Biochemist: A methionine sits amid the strands of this site on N-acetyldiaminobutyrate dehydratase from Hyphomicrobiales. How does our 65-residue minibinder meet it?

The target is MACPPSHNTVRVLNSAADCPDLPIVVGSGRAKVVMWPGNGAIHRTFHVIELEQNDKTIDLAHPSDSAYYVAAGSGVIADLVSGERMPLIEGAMVHIDKGDRYRFEATATAGLKLIGGPCPADPQLYAHLAKAGETV

The starting binder is MRLSEEEIEEAERYIRSQNAFLFALVRAFLRRVRREGDGEAVERTERTIRSHEEYFERQLRRLRQ

Modelled complex:
């Protein structure tokens, strides 16, 4: 054996073409799973959520903390326990404690784009992928 | 219900990796708004970074409790 096994290889994933759906959008937008344990992302999850005007996510809660970055547009995050609705604009960070119940809603004509996810992963988000993702 | 030391260390690695990635994104946005001369966005983004730093420290503390 001439050399030790190599480490991970650099990979490029395009959310528009190469990534499986994350089925959390109510409306015409989409969400994609870019990094998750099933494709070799050992330490973090990374979702791209793209909501069109008046779209929302389903109601969400995870057994781990989540953070998101608002990459474009504007909208709100609704805290489903308190009823509070907090505005989101590009450049904002969203912090969601484990067990919080929340929903993202797009309010602007330009929509709302978010990047982030629970850390560690919430396996329930990927139940639709458990067998398919492991084969590719 | 109590995490082992190994489980805590693994969770810390995940948390640090995710936070480092998100910090890189918001710092890139800060650089952009500085170049554009948007002083309000600069101040807002600097507050965002500090808030996230405080959240990150709380997240790590909660893990060991």
């Amino acid at each position: 054996m001439a050399c030790p096994p190599s480490h991970n290889t650099v990979r490029v994933l395009n959310s528009a073409a190469d990534c499986p759906d994350l089925p959390i959008v109510v409306g015409s937008g989409r969400a994609k799973v870019v990094m998750w344990p099933g494709n070799g992302a050992i330490h973090r999850t990374f979702h791209v959520i793209e909501l069109e005007q008046n779209d929302k996510t389903i109601d969400l809660a995870h057994p781990s903390d989540s953070a998101y970055y608002v990459a474009a547009g504007s909208g709100v995050i609704a805290d489903l326990v308190s009823g509070e609705r907090m505005p989101l604009i590009e450049g904002a960070m969203v912090h969601i404690d484990k067990g919080d119940r929340y929903r993202f809603e797009a309010t602007a004509t330009a929509g709302l784009k978010l990047i982030g996810g629970p850390c560690p992963a919430d396996p329930q988000l990927y139940a639709h992928l458990a067998k398919a993702g492991e084969t590719v | 219900m109590r995490l082992s030391e190994e489980e805590i260390e693994e969770a810390e690695r995940y948390i640090r990796s995710q936070n480092a990635f998100l910090f890189a994104l918001v710092r890139a946005f800060l650089r952009r708004v500085r170049r554009e001369g948007d002083g309000e966005a600069v101040e807002r983004t600097e507050r965002t970074i500090r808030s996230h730093e405080e959240y990150f420290e709380r997240q790590l503390r909660r893990l060991r409790q």

Structural biologist: Both binder helices cover that methionine, target M93. Helix 1 also reaches target F46 and Y69, while helix 2 crosses H95 toward D65 and D97. All structures and binding effects here are computed, with no binder made or measured.

Biochemist: Is the predicted effect of S17A/F21I on affinity positive, negative or null?

Structural biologist: Strongly negative. In helix 1, S17 hydrogen-bonds to target R44 and F21 rests on target F46. The mutant has no reliable placement, and the two mutations' effects can't be separated.

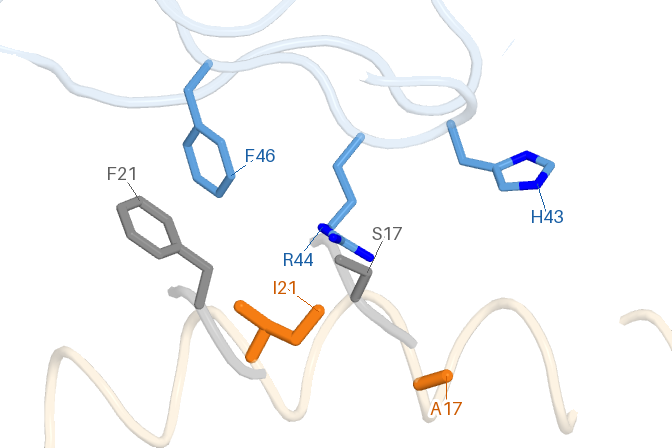
S17A/F21I near target H43, R44 and F46, with old side chains gray, new ones orange and target residues blue. Each close-up shows one of several predicted models, with close polar atoms joined by dashes; the description keeps to bonds found in a majority of the models.

Biochemist: Is binder R44K predicted to strengthen or weaken binding?

Structural biologist: To weaken it greatly. This helix 2 arginine lies against target I89, and lysine leaves the docking uncertain. Both are positive, so arginine's reach or flat tip may matter.

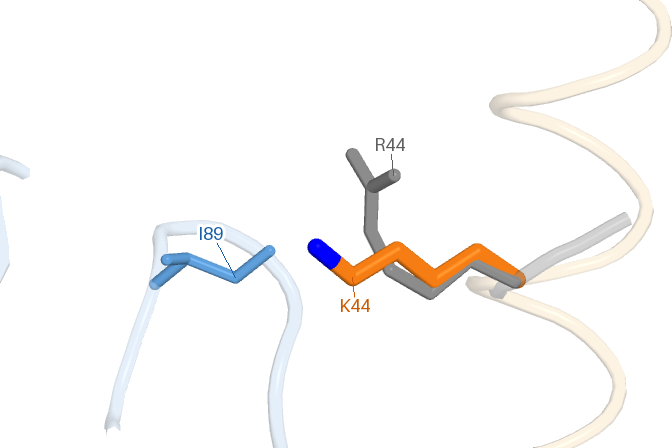
Binder R44K overlaid on the earlier pose, beside target I89.

Biochemist: Is R13L expected to bind worse than the current lead?

Structural biologist: Yes, worse. R13 in helix 1 has no steady target partner, so contacts don't explain why the mutant lacks a clear pose.

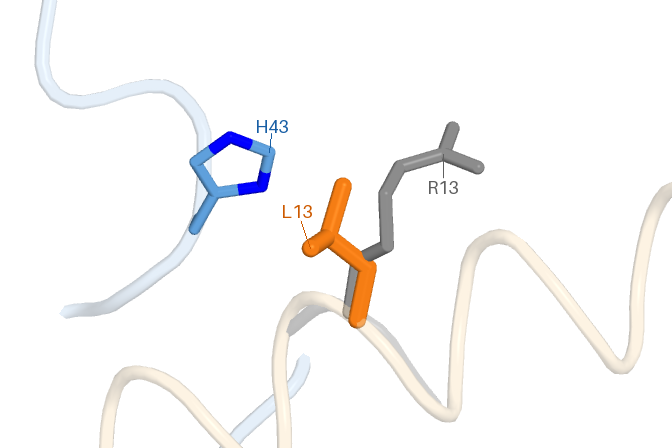
R13L overlaid on the earlier pose, near target H43.

Biochemist: What does Y14L do to predicted affinity?

Structural biologist: It lowers it. Y14 in helix 1 hydrogen-bonds to the backbone of target I42 and nestles against loop residues I42, H43, C119 and P120. Leucine gives no dependable pose, perhaps fitting those loops poorly.

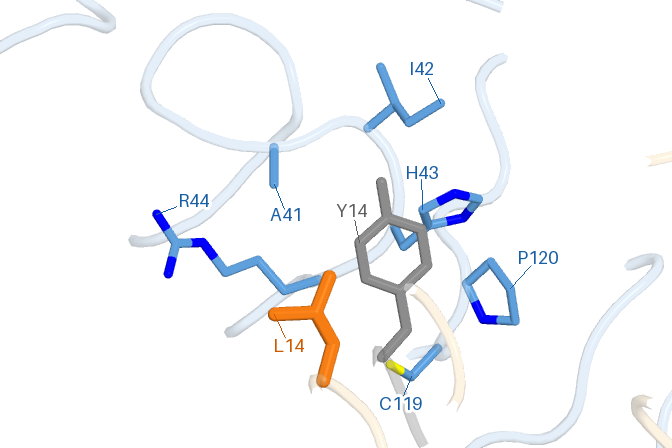
Y14L among target I42, H43, C119 and P120.

Biochemist: Should F21L/L22R strengthen or weaken modelled binding?

Structural biologist: Weaken it sharply. Binder F21 meets target F46, and L22 meets A67 and M93; the mutant can't be placed with confidence. Burying arginine's charge in that nonpolar patch is a plausible cause, though not isolated here.

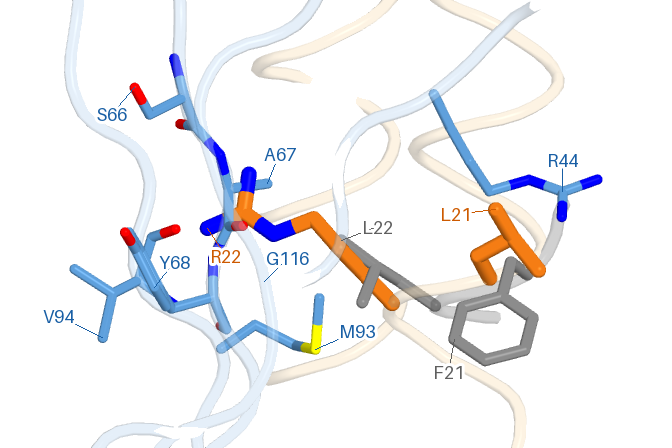
F21L/L22R overlaid on the earlier pose, near target R44, A67, Y68 and M93.

Biochemist: Is F21I/V26A predicted to bind worse than the current lead?

Structural biologist: No, better, and it becomes the current lead. I21 keeps target F46 and adds target R44. A26 only grazes target Y69 and M93, where valine packs, and binder L25 gains target I115. Smaller side chains may let helix 1 settle better, but neither mutation earns the credit alone.

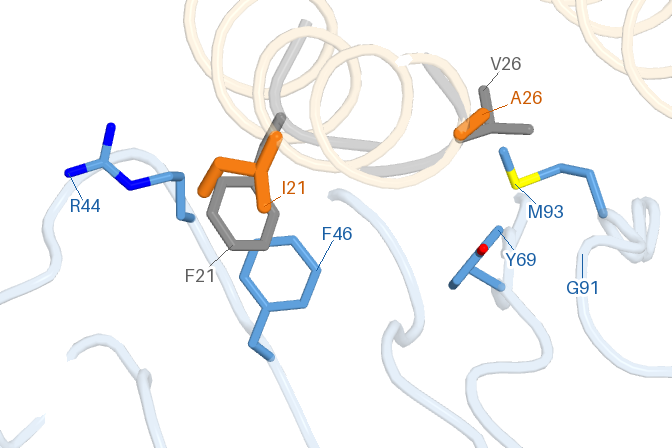
F21I/V26A with target R44, F46, Y69 and M93.

Biochemist: Is the computed effect of L25M positive, negative or null?

Structural biologist: Negative. Methionine retains leucine's packing against target Y69 and I115 and adds a hydrogen bond from its backbone to Y69. The contacts don't account for the decline.

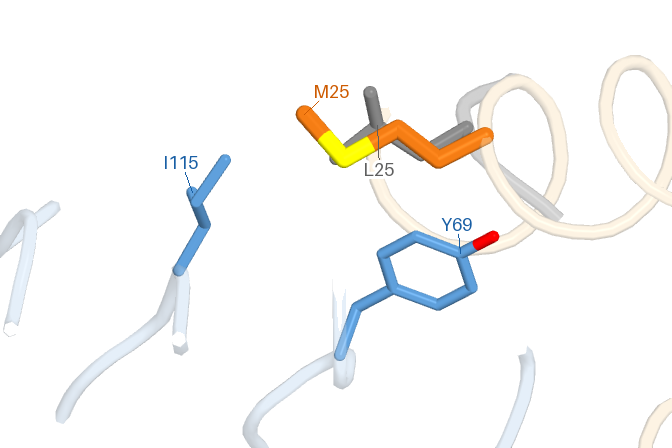
L25M beside target Y69 and I115.

Biochemist: Does L22K strengthen or weaken predicted binding?

Structural biologist: It weakens it severely. Leucine's fit against target A67 and M93 gives way to an uncertain pose. As with the arginine mutant, I infer that this greasy patch can't compensate for stripping water from a charge.

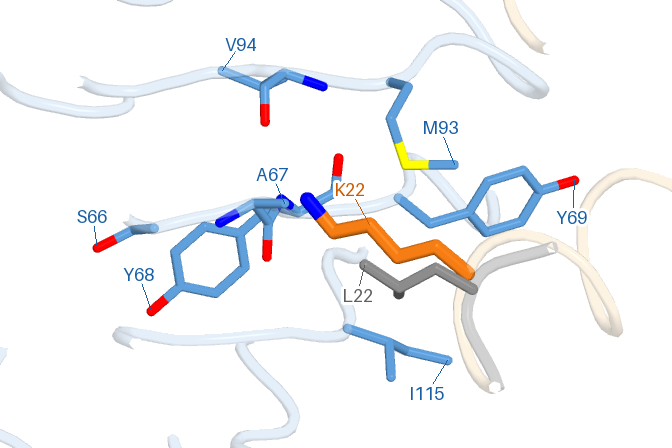
L22K overlaid on the earlier pose, near target A67, Y68 and M93.

Biochemist: Is R32N a poorer predicted binder than the current lead?

Structural biologist: Yes, much poorer. R32 in helix 1 forms a salt bridge with target E90. Short, neutral asparagine can't replace it, which may be why no convincing complex emerges.

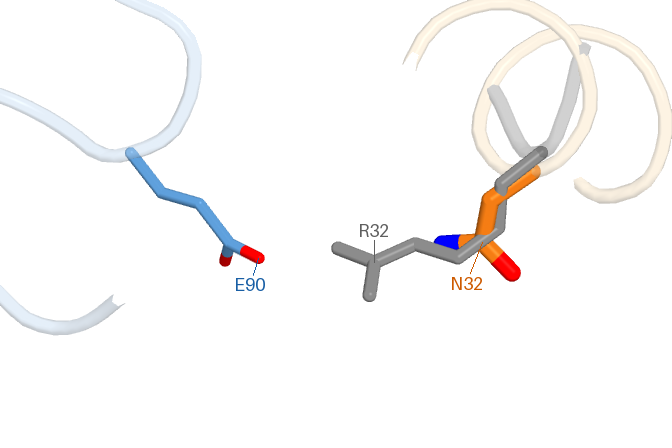
R32N overlaid on the earlier pose, beside target E90.

Biochemist: How does Q18D/R62L affect computed affinity?

Structural biologist: Very negatively. Q18 in helix 1 hydrogen-bonds to the target backbone at T45 and G117, while R62 in helix 2 pairs with target D65. Aspartate lacks glutamine's donor group and leucine lacks a charge, so either could explain the unresolved pose.

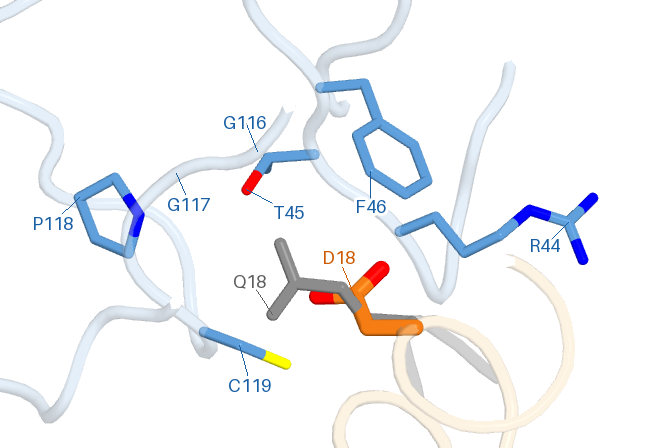
Q18D overlaid on the earlier pose, near target T45, G117 and C119.

Biochemist: Is Y14I predicted to strengthen or weaken binding?

Structural biologist: To strengthen it, so it joins F21I/V26A in the current lead. Isoleucine gives up tyrosine's hydrogen bond to target I42 and sits against H43 and C119. Since leucine fares poorly here, branching near the backbone may suit these loops, although Y14L has a different parent design.

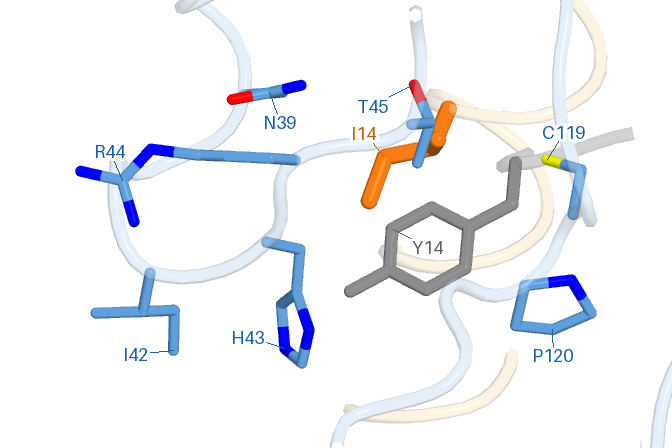
Y14I among target I42, H43, C119 and P120.

Biochemist: Is Q59E expected to bind worse than that lead?

Structural biologist: Yes, far worse. Q59 in helix 2 brushes target D65 and C119, and the mutant has no trustworthy placement. Glutamate is nearly the same shape, so repulsion from D65 is a likely reason.

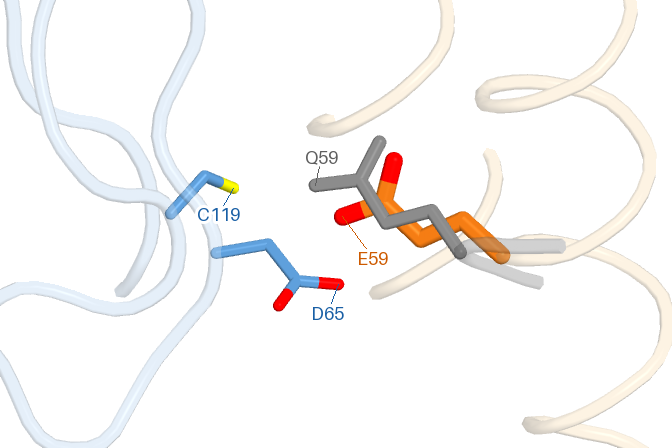
Q59E near target D65 and C119.

Biochemist: Is S51Q positive, negative or null for predicted affinity?

Structural biologist: Negative. Either residue at this helix 2 position only skims target H95. Elsewhere, binder Q18 loses its hydrogen bond to the target's G117 backbone, which may be the cost.

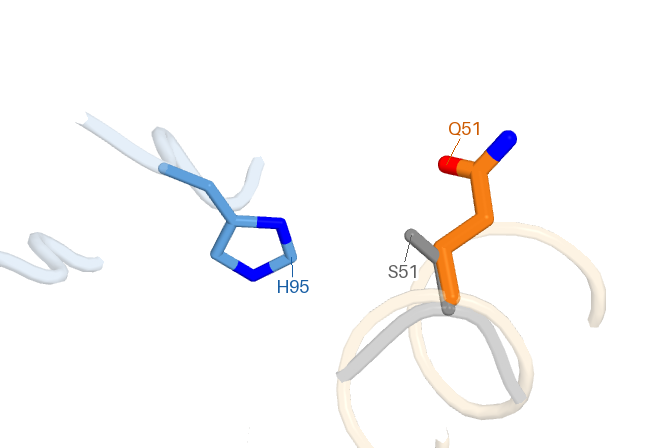
S51Q beside target H95.

Biochemist: Does Y55A tighten or loosen modelled binding?

Structural biologist: It tightens it, and is carried forward. Y55 in helix 2 hydrogen-bonds to the target's S66 backbone and lies on A67 and H95; alanine keeps only H95. Binder S17 gains a hydrogen bond to target R44, I21 gains packing there, and L22 picks up target Y68. Meanwhile binder L22 and T48 lose packing against target M93, and L25 loses target I115. Removing the ring may let both helices reseat.

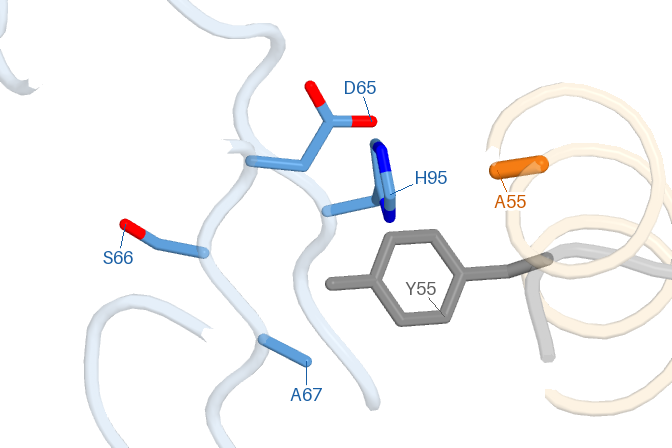
Y55A with target S66, A67 and H95.

Biochemist: Does F23I fall below the current lead in predicted binding?

Structural biologist: Yes, far below. F23 in helix 1 leans on target M93, which isoleucine scarcely reaches. Binder I14 also loses target P120, and binder H52 loses target H95. The ring probably offers methionine's sulfur a better surface.

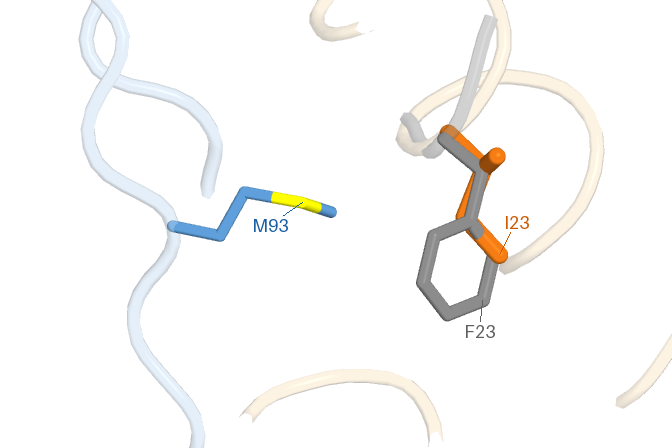
F23I beside target M93.

Biochemist: What is the expected effect of L25M/Q59E on affinity?

Structural biologist: Strongly negative. M25 keeps target Y69 and adds I115. In the current lead, Q59 hydrogen-bonds to the target's C119 backbone; E59 loses that bond and puts its charge beside target D65. Binder R58 gains a salt bridge to target D97, but binder I14 and I15 lose target P120 and C119, respectively. Each mutation also hurts alone in earlier leads.

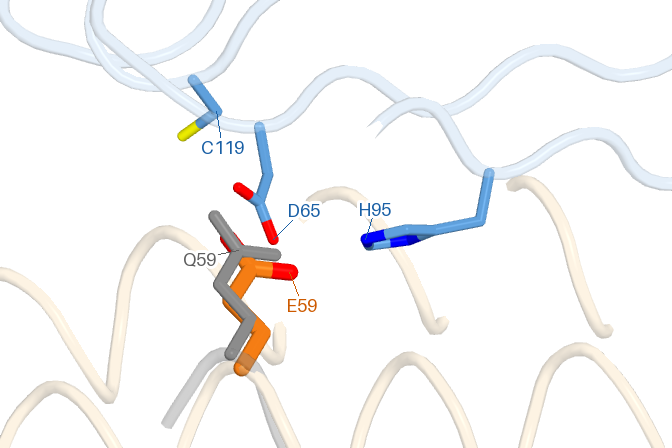
Q59E with target D65, H95 and C119.

Biochemist: Is A26F predicted to strengthen or weaken binding?

Structural biologist: To weaken it greatly. A26 now fits against target Y69 and M93, and phenylalanine yields no credible pose. There seems to be no room for a ring.

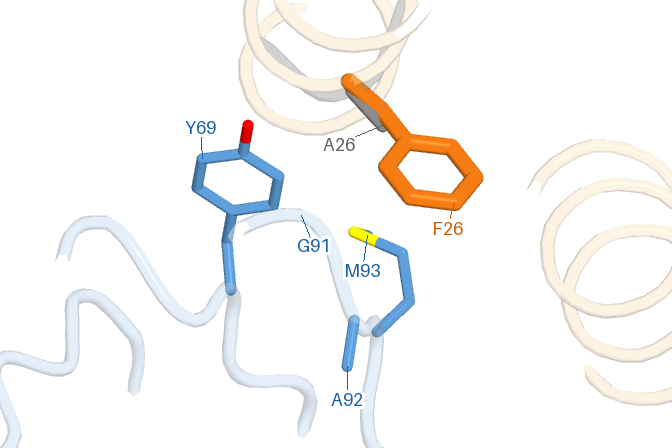
A26F near target Y69, G91, A92 and M93.

Biochemist: Is A11L/Q59E computed to bind worse than the current lead?

Structural biologist: Yes, much worse. L11 in helix 1 presses on target P120, which alanine hardly touches, but binder I14, I15 and I21 lose target P120, C119 and R44, respectively. E59 again faces target D65 without the backbone bond. Glutamate may suffice to explain this, leaving A11L's own effect unknown.

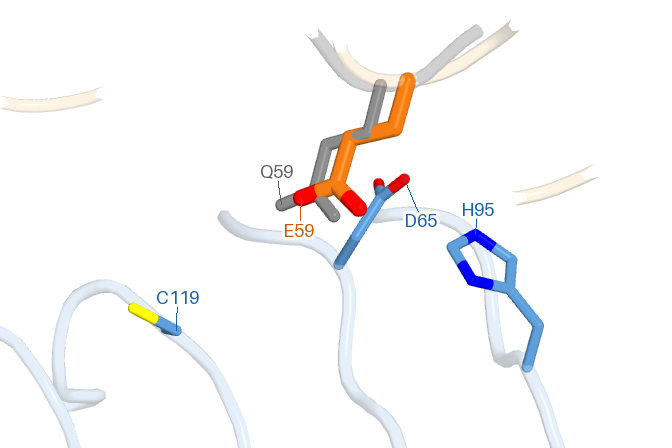
Q59E beside target D65, H95 and C119.

Biochemist: Which design comes out best overall?

Structural biologist: Y14I/F21I/V26A/Y55A, predicted to bind far better than the start, with a confidently modelled interface.

Its sequence is MRLSEEEIEEAERIIRSQNAILFALARAFLRRVRREGDGEAVERTERTIRSHEEAFERQLRRLRQ

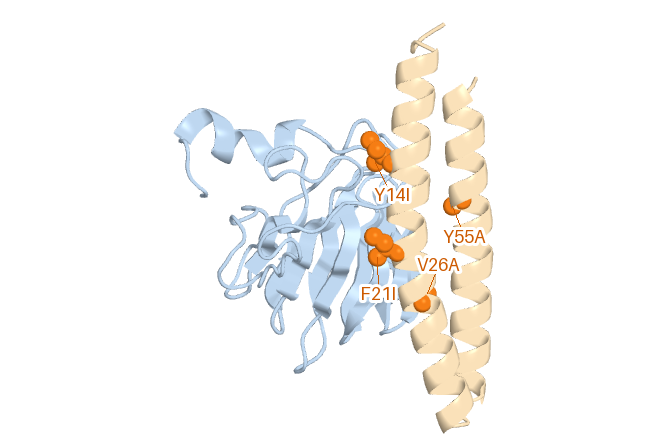
The final complex, with the target pale blue, the binder pale orange and the Y14I/F21I/V26A/Y55A side chains as orange spheres.

Biochemist: So what does this target want from a binder?

Structural biologist: The predictions favor a closely fitted nonpolar face on helix 1. That means isoleucine at 14 against target H43 and P120, leucines at 22 and 25 over target A67 and Y69, and an aromatic ring at 23 on target M93. They favor I21 and A26 as a pair, and a small residue at 55 over target H95.

Around that core, they favor keeping the polar partners: binder S17 with target R44, Q18 and Q59 with the target backbone, R32 with target E90, and R62 with target D65 and D97. The evidence for 17, 18 and 62 comes from contacts and double mutants only. Binder arginines 13 and 44 and serine 51 are also best retained. The predictions argue against positive charge at 22, negative charge at 59, bulk at 26, leucine at 14 and methionine at 25.